# Mutational analysis of a nanobody designed against a TraR/DksA family regulator

The target is a TraR/DksA family transcriptional regulator from Gammaproteobacteria.

Target sequence: MVDRLDKLLTLKEELSARIAKINTELHNRRTSGKFSEQVVDRQNDDVLLNLKSEAEQELEQINHALTKIENSVYGICEKCHGKISSERLDAIPFAANCRNCFE

Starting nanobody binder, numbered sequentially along the chain: QVQLQESGGGLVQAGGSLRLSCAASGRNLSGYTMAWFRQTPGKEREFVAAITPALDRTLYADSVKGRLTISRGNAKNTVSLQMNVLKPDDTAVYYCAALAPIPPLGPDYWGQGTQVTVSS

Folding the sequences together gives this model.
């Protein structure tokens, strides 16, 4: 459990730093004053916004997994309440469901 | 029907290098975490490396960190494992896997495996 907690906290730090970097880049681009730069910036902003959305979604899953550790239910599938395999948790430390809970 | 096919395995001397590849067919797996696992006879399959969708963030088992590198291919339907400074302990069957991180993306998929043998 400590090993899983350490990995989740490390991932949380990395994602938080990436989101902050994206937000800084978005802010810098939006303060550009030139019209032609604003058109190009809007296209690049869509890419950055998508990357930010993906990072925020992953961060939410990590925070949820941390809450599960606090509540002593880490590694328990939220759909079937069975055990999530160690293989799945090794590759996806924040996994909330086992492989068998898909239709 | 989804299939994962590993390639690039073989015999190599200790200290040598190999590059494994995994090609996916039958479905777009862009939302999946791609991973490599390995197994020796008589032991449980162990995690080697994973790469997340979209962000391409990597995660490695402690035993391989610094020596093995996972990456996605140009078409995003391939994943590779660059294996450097190989040791006899790295001898195993290596499996490619596609792991769905968020429902309802689908079930997990596994390849058939490719043998890596590291001789002294």
């Amino acid at each position: 459990m400590v090993d899983r907690l350490d990995k989740l906290l490390t991932l949380k730090e990395e994602l938080s730093a990436r989101i902050a970097k994206i937000n800084t880049e978005l802010h810098n681009r939006r303060t550009s004053g030139k019209f032609s730069e604003q058109v190009v910036d809007r296209q690049n902003d869509d890419v950055l916004l998508n990357l930010k959305s993906e990072a925020e979604q992953e961060l939410e899953q990590i925070n949820h997994a941390l809450t599960k550790i606090e509540n002593s239910v880490y590694g328990i599938c939220e759909k079937c309440h069975g055990k999530i395999s160690s293989e799945r948790l090794d590759a996806i430390p924040f996994a909330a469901n086992c492989r068998n809970c898909f239709e | 029907q989804v299939q994962l096919q590993e390639s690039g395995g073989g015999l190599v001397q200790a200290g040598g290098s190999l590059r494994l590849s995994c090609a996916a067919s039958g479905r777009n797996l862009s939302g999946y975490t791609m991973a490599w696992f390995r197994q020796t006879p008589g032991k449980e399959r162990e995690f080697v490396a994973a790469i997340t969708p979209a962000l391409d963030r990597t995660l490695y088992a402690d035993s391989v960190k610094g020596r093995l590198t996972i990456s996605r291919g140009n078409a995003k339907n391939t994943v590779s494992l660059q294996m450097n400074v190989l040791k006899p302990d790295d001898t195993a069957v290596y499996y490619c896997a596609a792991l769905a991180p968020i429902p309802p993306l689908g079930p997990d998929y596994w390849g058939q495996g490719t043998q890596v043998t590291v001789s002294s």

All structures and outcomes below are computed predictions, not measurements, and real binding may differ.

## Round 1: Arg57 to Ala

Mutating binder Arg57 to Ala in CDR2 gives a design that ranks better than the start and becomes the running best. The arginine forms salt bridges with target Glu14 and Glu58 and rests against Leu15, whereas alanine touches only Glu14. Nearby, binder Thr52 gains a hydrogen bond to target Glu58, and binder Ala54 shifts from target Glu54 to Ala55 and Glu58. Removing the long side chain may let CDR2 settle more favorably, offsetting the lost charge pairs.

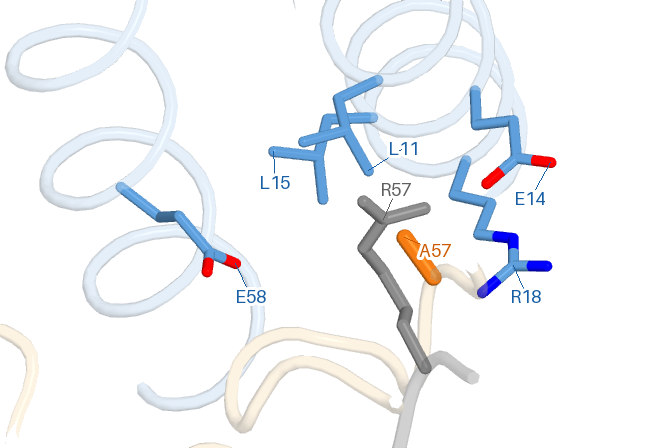
Arg57 to Ala, with the old side chain in gray, the new one in orange, and target residues including Glu14, Leu15 and Glu58 in blue. Here and below, any dashes link polar atoms that lie close in one sampled model; the discussion ignores those that don't recur across predictions.

## Round 2: Thr52 to Pro

With binder Thr52 changed to Pro in CDR2, the design is inferior by the score, so Thr52 stays. Proline has no hydroxyl to keep the hydrogen bond to target Glu58, and only grazes that residue and Leu11. Binder Ala54 also loses target Ala55, while binder Leu55 loses target Ile22 and its backbone hydrogen bond to Arg18. The rigid ring may therefore disturb the wider loop.

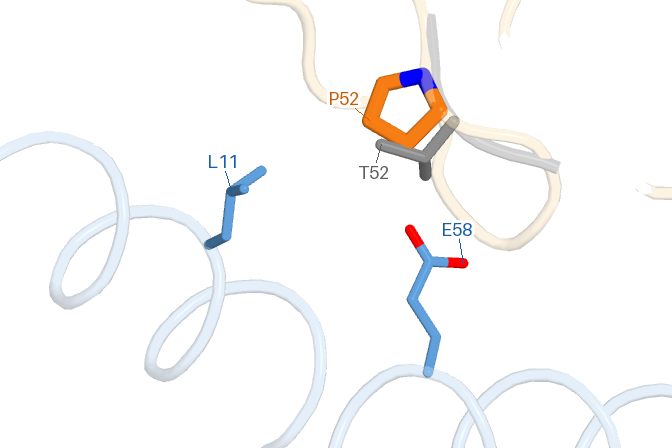
Thr52 to Pro, with target Leu11 and Glu58.

## Round 3: Pro103 to Gly

The binder mutation Pro103 to Gly in CDR3 ranks about level with the running best and is not kept. Proline lies against target Asn97 and Phe102, while glycine retains only a marginal contact with Phe102. The ring's contacts seem to contribute little.

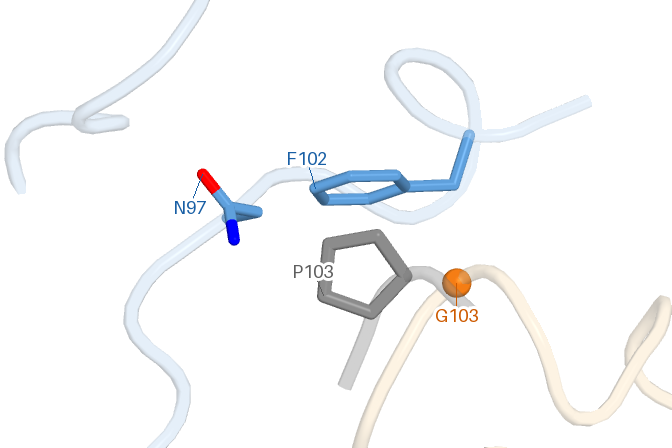
Pro103 to Gly, with target Asn97 and Phe102.

## Round 4: Ala35 to Val

Changing binder Ala35 to Val in CDR1 leaves the ranking essentially unchanged, and Ala35 is retained. Alanine scarcely reaches target Ala91, whereas valine sits against it. There appears to be room for the extra methyl groups, but little benefit from them.

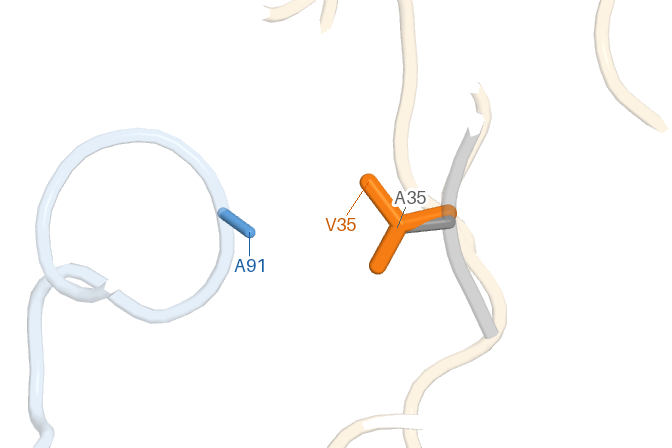
Ala35 to Val, with target Ala91.

## Round 5: Ala50 to Tyr

Binder Ala50 to Tyr, in CDR2, ranks far worse than the running best and is discarded. Alanine fits against target Ala91, but the tyrosine variant cannot be placed reliably on the target. A large ring probably does not fit where two small side chains meet.

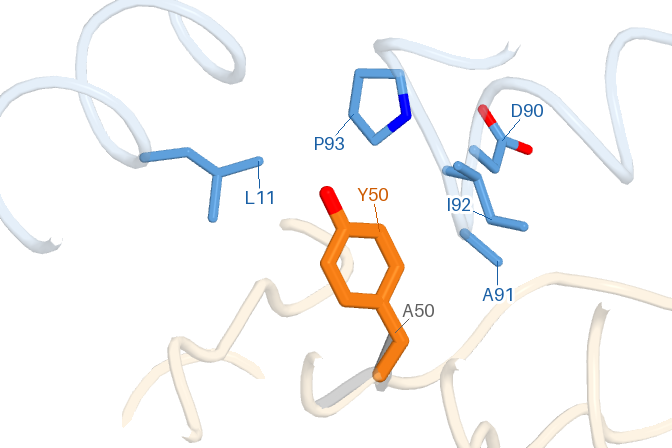
Ala50 to Tyr, overlaid on the earlier design's pose, with target Leu11 and Asp90 through Pro93.

## Round 6: Gly106 to Tyr

Mutation of binder Gly106 to Tyr in CDR3 is greatly inferior by the score, and glycine remains. Gly106 only brushes target Phe102, yet with tyrosine the prediction yields no dependable arrangement of the complex. The loop may need glycine's small size or backbone freedom, although the contacts cannot establish either.

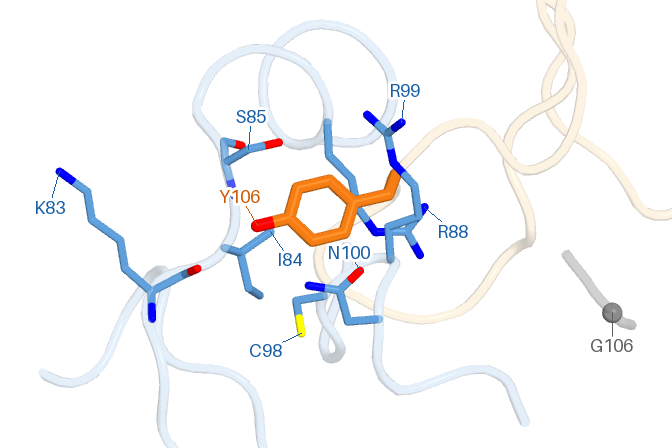
Gly106 to Tyr, overlaid on the earlier design's pose, with target residues including Ser85, Arg88 and Arg99.

## Round 7: Leu59 to Trp

The design ranks worse when binder Leu59, in CDR2, is mutated to Trp, so the running best stands. Both side chains contact target Lys7, Leu11 and Pro93, and binder Ile102 gains a contact with target Gln61. These contacts do not explain the decline, though the bulky indole may fit the patch less comfortably.

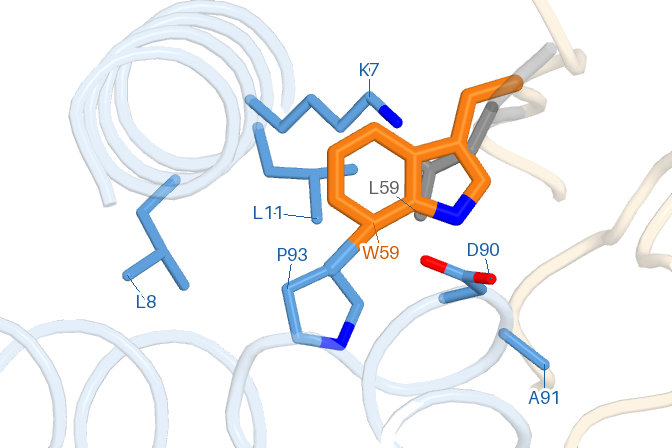
Leu59 to Trp, with target residues including Lys7, Leu11 and Pro93.

## Round 8: Leu59 to Phe

Binder Leu59 to Phe is far inferior by the score and is not carried forward. Phenylalanine keeps leucine's contacts with target Lys7, Leu11 and Pro93, and binder Ala54 gains target Glu54. However, binder Thr52 no longer nestles against target Glu58, binder Leu55 leaves target Ile22, and binder Tyr60 loses its backbone hydrogen bond to target Lys7. In this sequence background, the ring seems to be accommodated at its neighbors' expense.

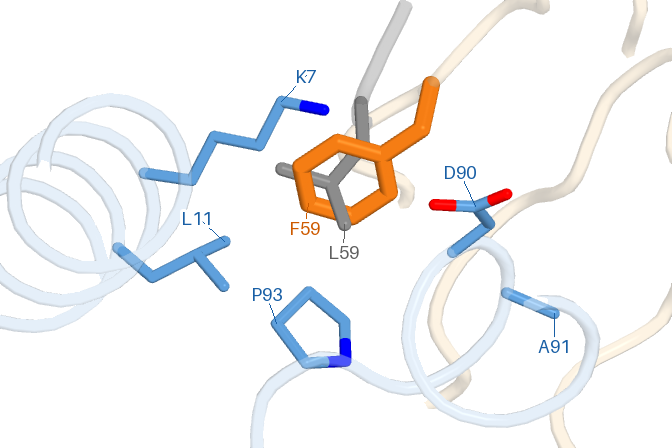
Leu59 to Phe, with target Lys7, Leu11, Asp90, Ala91 and Pro93.

## Round 9: Asp56 to Arg

Changing binder Asp56 to Arg in CDR2 produces a design that ranks worse, and Asp56 is kept. The backbone hydrogen bond to target Arg18 persists, and binder Ala54 gains a contact with target Glu54. No lost contact accounts for the result, but swapping a negative charge for a positive one near target Arg18 is plausibly unfavorable.

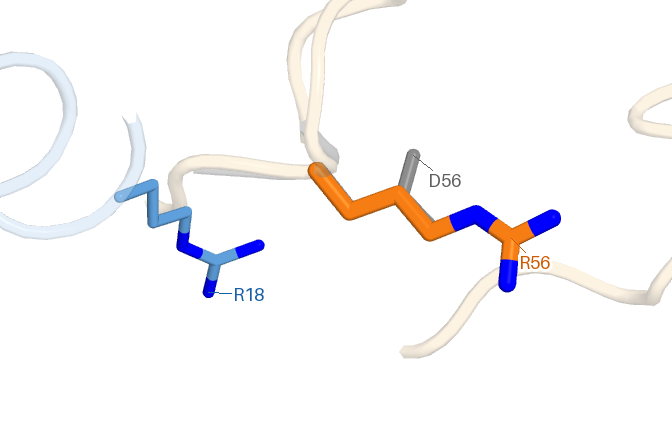
Asp56 to Arg, with target Arg18.

## Round 10: Thr33 to Val

Binder Thr33 to Val, in CDR1, is superior by the score and joins Ala57 in the running best. Both residues lie against target Ile92, so no new contact explains the gain. Valine has nearly the same shape as threonine, with a methyl in place of the hydroxyl, which probably suits the nonpolar isoleucine better.

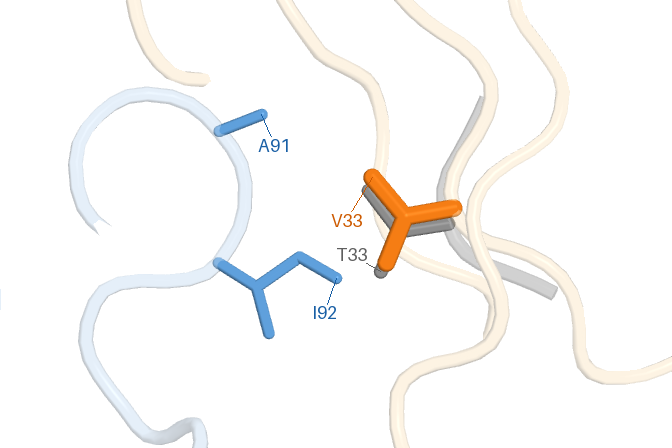
Thr33 to Val, with target Ala91 and Ile92.

## Round 11: Leu59 to Arg

Against the updated running best, binder Leu59 to Arg ranks worse and is dropped. Arginine retains target Leu11 and Pro93 and adds hydrogen bonds to the backbone of Asp90 and Ala91, but brings its positive charge close to Lys7. Elsewhere, binder Pro107 gains target Phe102, and binder Asp62 is no longer near the similarly charged target Asp3. Repulsion from target Lys7, or the cost of partly burying a charge, may outweigh these gains.

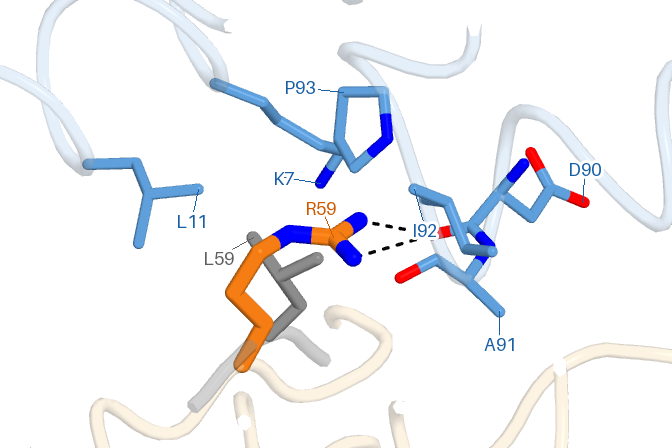
Leu59 to Arg, with target Lys7, Leu11 and Asp90 through Pro93.

## Round 12: Asp108 to Ile

Mutating binder Asp108 to Ile in CDR3 makes the design rank far worse, so aspartate stays. The salt bridge to target Arg99 disappears, and isoleucine only skims target Glu87 and Arg88. Binder framework Arg45 also loses its salt bridge to target Glu87. New contacts from binder Leu99 to target Ala91, and from binder Leu105 to target Arg88 and Asn97, apparently cannot replace the charge pairing.

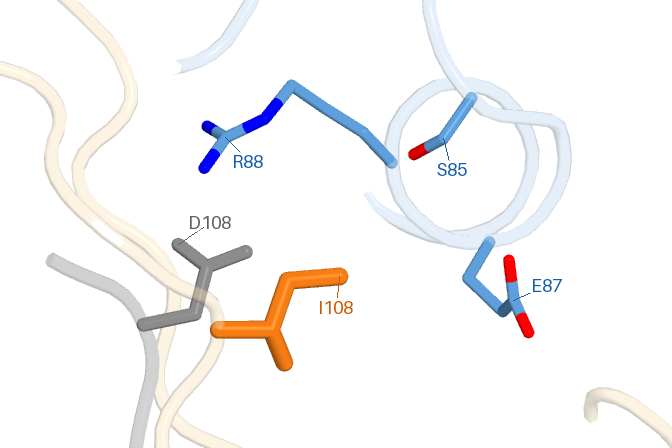
Asp108 to Ile, with the old binder overlaid on the new pose and target Ser85, Glu87 and Arg88 shown.

## Round 13: Asp108 to Leu

Binder Asp108 to Leu is greatly inferior by the score and is set aside. Where aspartate pairs with target Arg99, leucine finds no consistent partner, and the binder sits differently on the target. Together with the isoleucine result, this suggests that the negative charge helps to orient the binder.

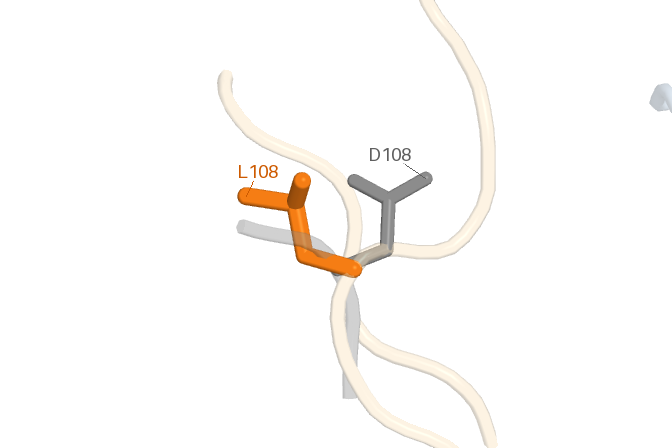
Asp108 to Leu, with the old binder overlaid on the new pose and no target residue near enough to be drawn.

## Round 14: Leu55 to Arg

With binder Leu55 mutated to Arg in CDR2, the design ranks worse, leaving the running best unchanged. The backbone hydrogen bond to target Arg18 survives, but leucine's close fit against target Leu15, Arg18 and Ala55 is lost. This surface between helices likely prefers a nonpolar side chain to another positive charge.

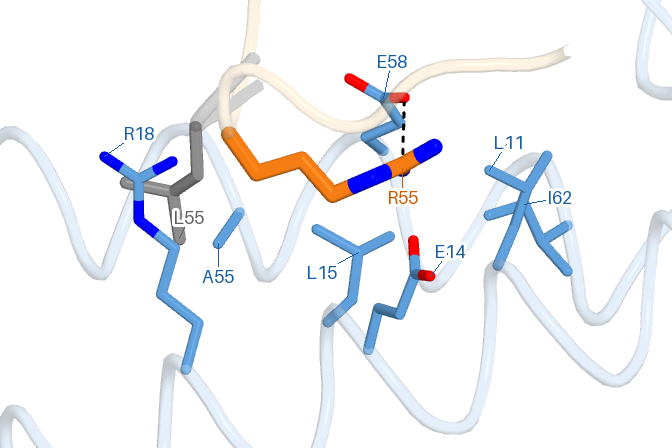
Leu55 to Arg, with target residues including Leu15, Arg18 and Ala55.

## Round 15: Leu59 to Phe

Binder Leu59 to Phe, now made alongside Val33, ranks about the same as the running best and is not adopted. Contacts with target Lys7, Leu11 and Pro93 again persist. Binder Pro53, Leu55 and Pro101 gain target Glu58, Glu14 and Phe94, respectively. Meanwhile, binder Phe37 and Leu55 lose target Ala91 and Ala55, respectively, and binder Thr52 loses its hydrogen bond to target Glu58. These changes may roughly cancel, and the contrast with round 8 suggests that the mutation's effect depends on the rest of the binder.

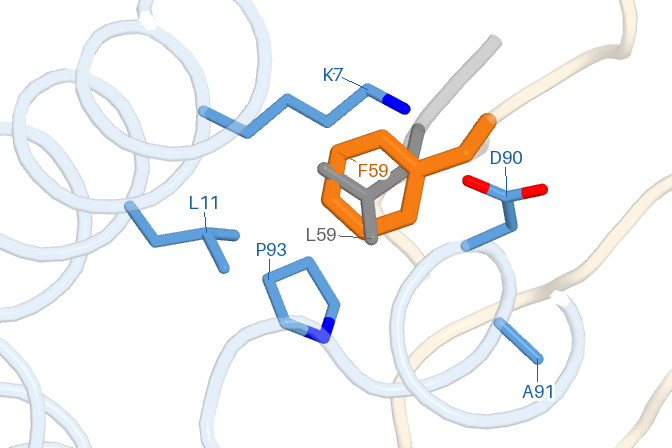
Leu59 to Phe, with target Lys7, Leu11, Asp90, Ala91 and Pro93.

## Round 16: Pro103 to Tyr

By the score, binder Pro103 to Tyr is on a par with the running best, which keeps proline. Both residues touch target Cys101 and Phe102. Tyrosine also rests against and hydrogen bonds to target Lys79, and a backbone hydrogen bond to target Asn97 replaces proline's contact there. Binder Ile102 gains target Gln61. As with glycine, the ranking seems insensitive to the contacts at this position.

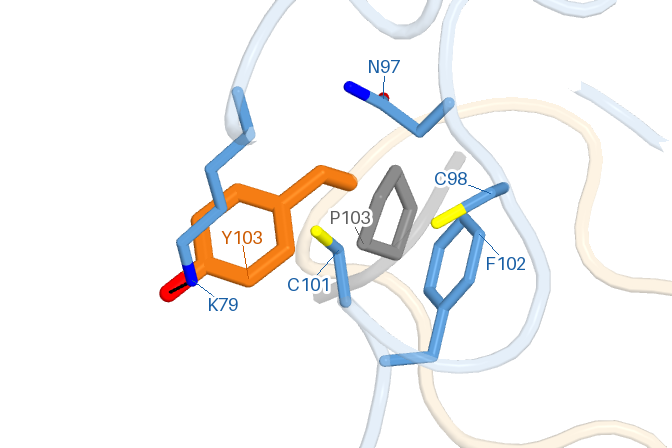
Pro103 to Tyr, with target Lys79, Asn97, Cys98, Cys101 and Phe102.

## Final design and the target's preferences

The best design overall carries Arg57 to Ala and Thr33 to Val. It ranks far better than the start, and its interface is predicted with moderate confidence.

Final sequence: QVQLQESGGGLVQAGGSLRLSCAASGRNLSGYVMAWFRQTPGKEREFVAAITPALDATLYADSVKGRLTISRGNAKNTVSLQMNVLKPDDTAVYYCAALAPIPPLGPDYWGQGTQVTVSS

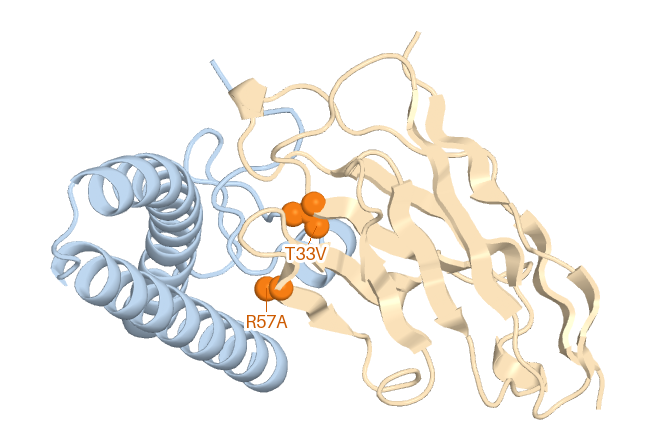
The final complex, with the target in pale blue, the binder in pale orange, and side chains that differ from the start as orange spheres.

The predictions favor compact nonpolar binder residues facing target Ala91 and Ile92, namely Ala50 and Val33. Along the target's helices, they favor a small residue at binder position 57, a hydroxyl at 52 for target Glu58, leucine at 55 for target Leu15 and Ala55, and aspartate over arginine at 56. Binder Leu59 suits target Lys7, Leu11 and Pro93, with phenylalanine matching it only alongside Val33.

Charge pairing also appears to carry the modelled interface, notably binder Asp108 with target Arg99. Binder Arg45 pairs with target Glu87, although it is not tested directly. Binder positions 35 and 103 tolerate the mutations tried, without gaining from extra contacts. The predictions disfavor tyrosine at binder positions 50 and 106, proline at 52, tryptophan at 59, aliphatic replacements for Asp108, and added positive charge near target Lys7 or Arg18.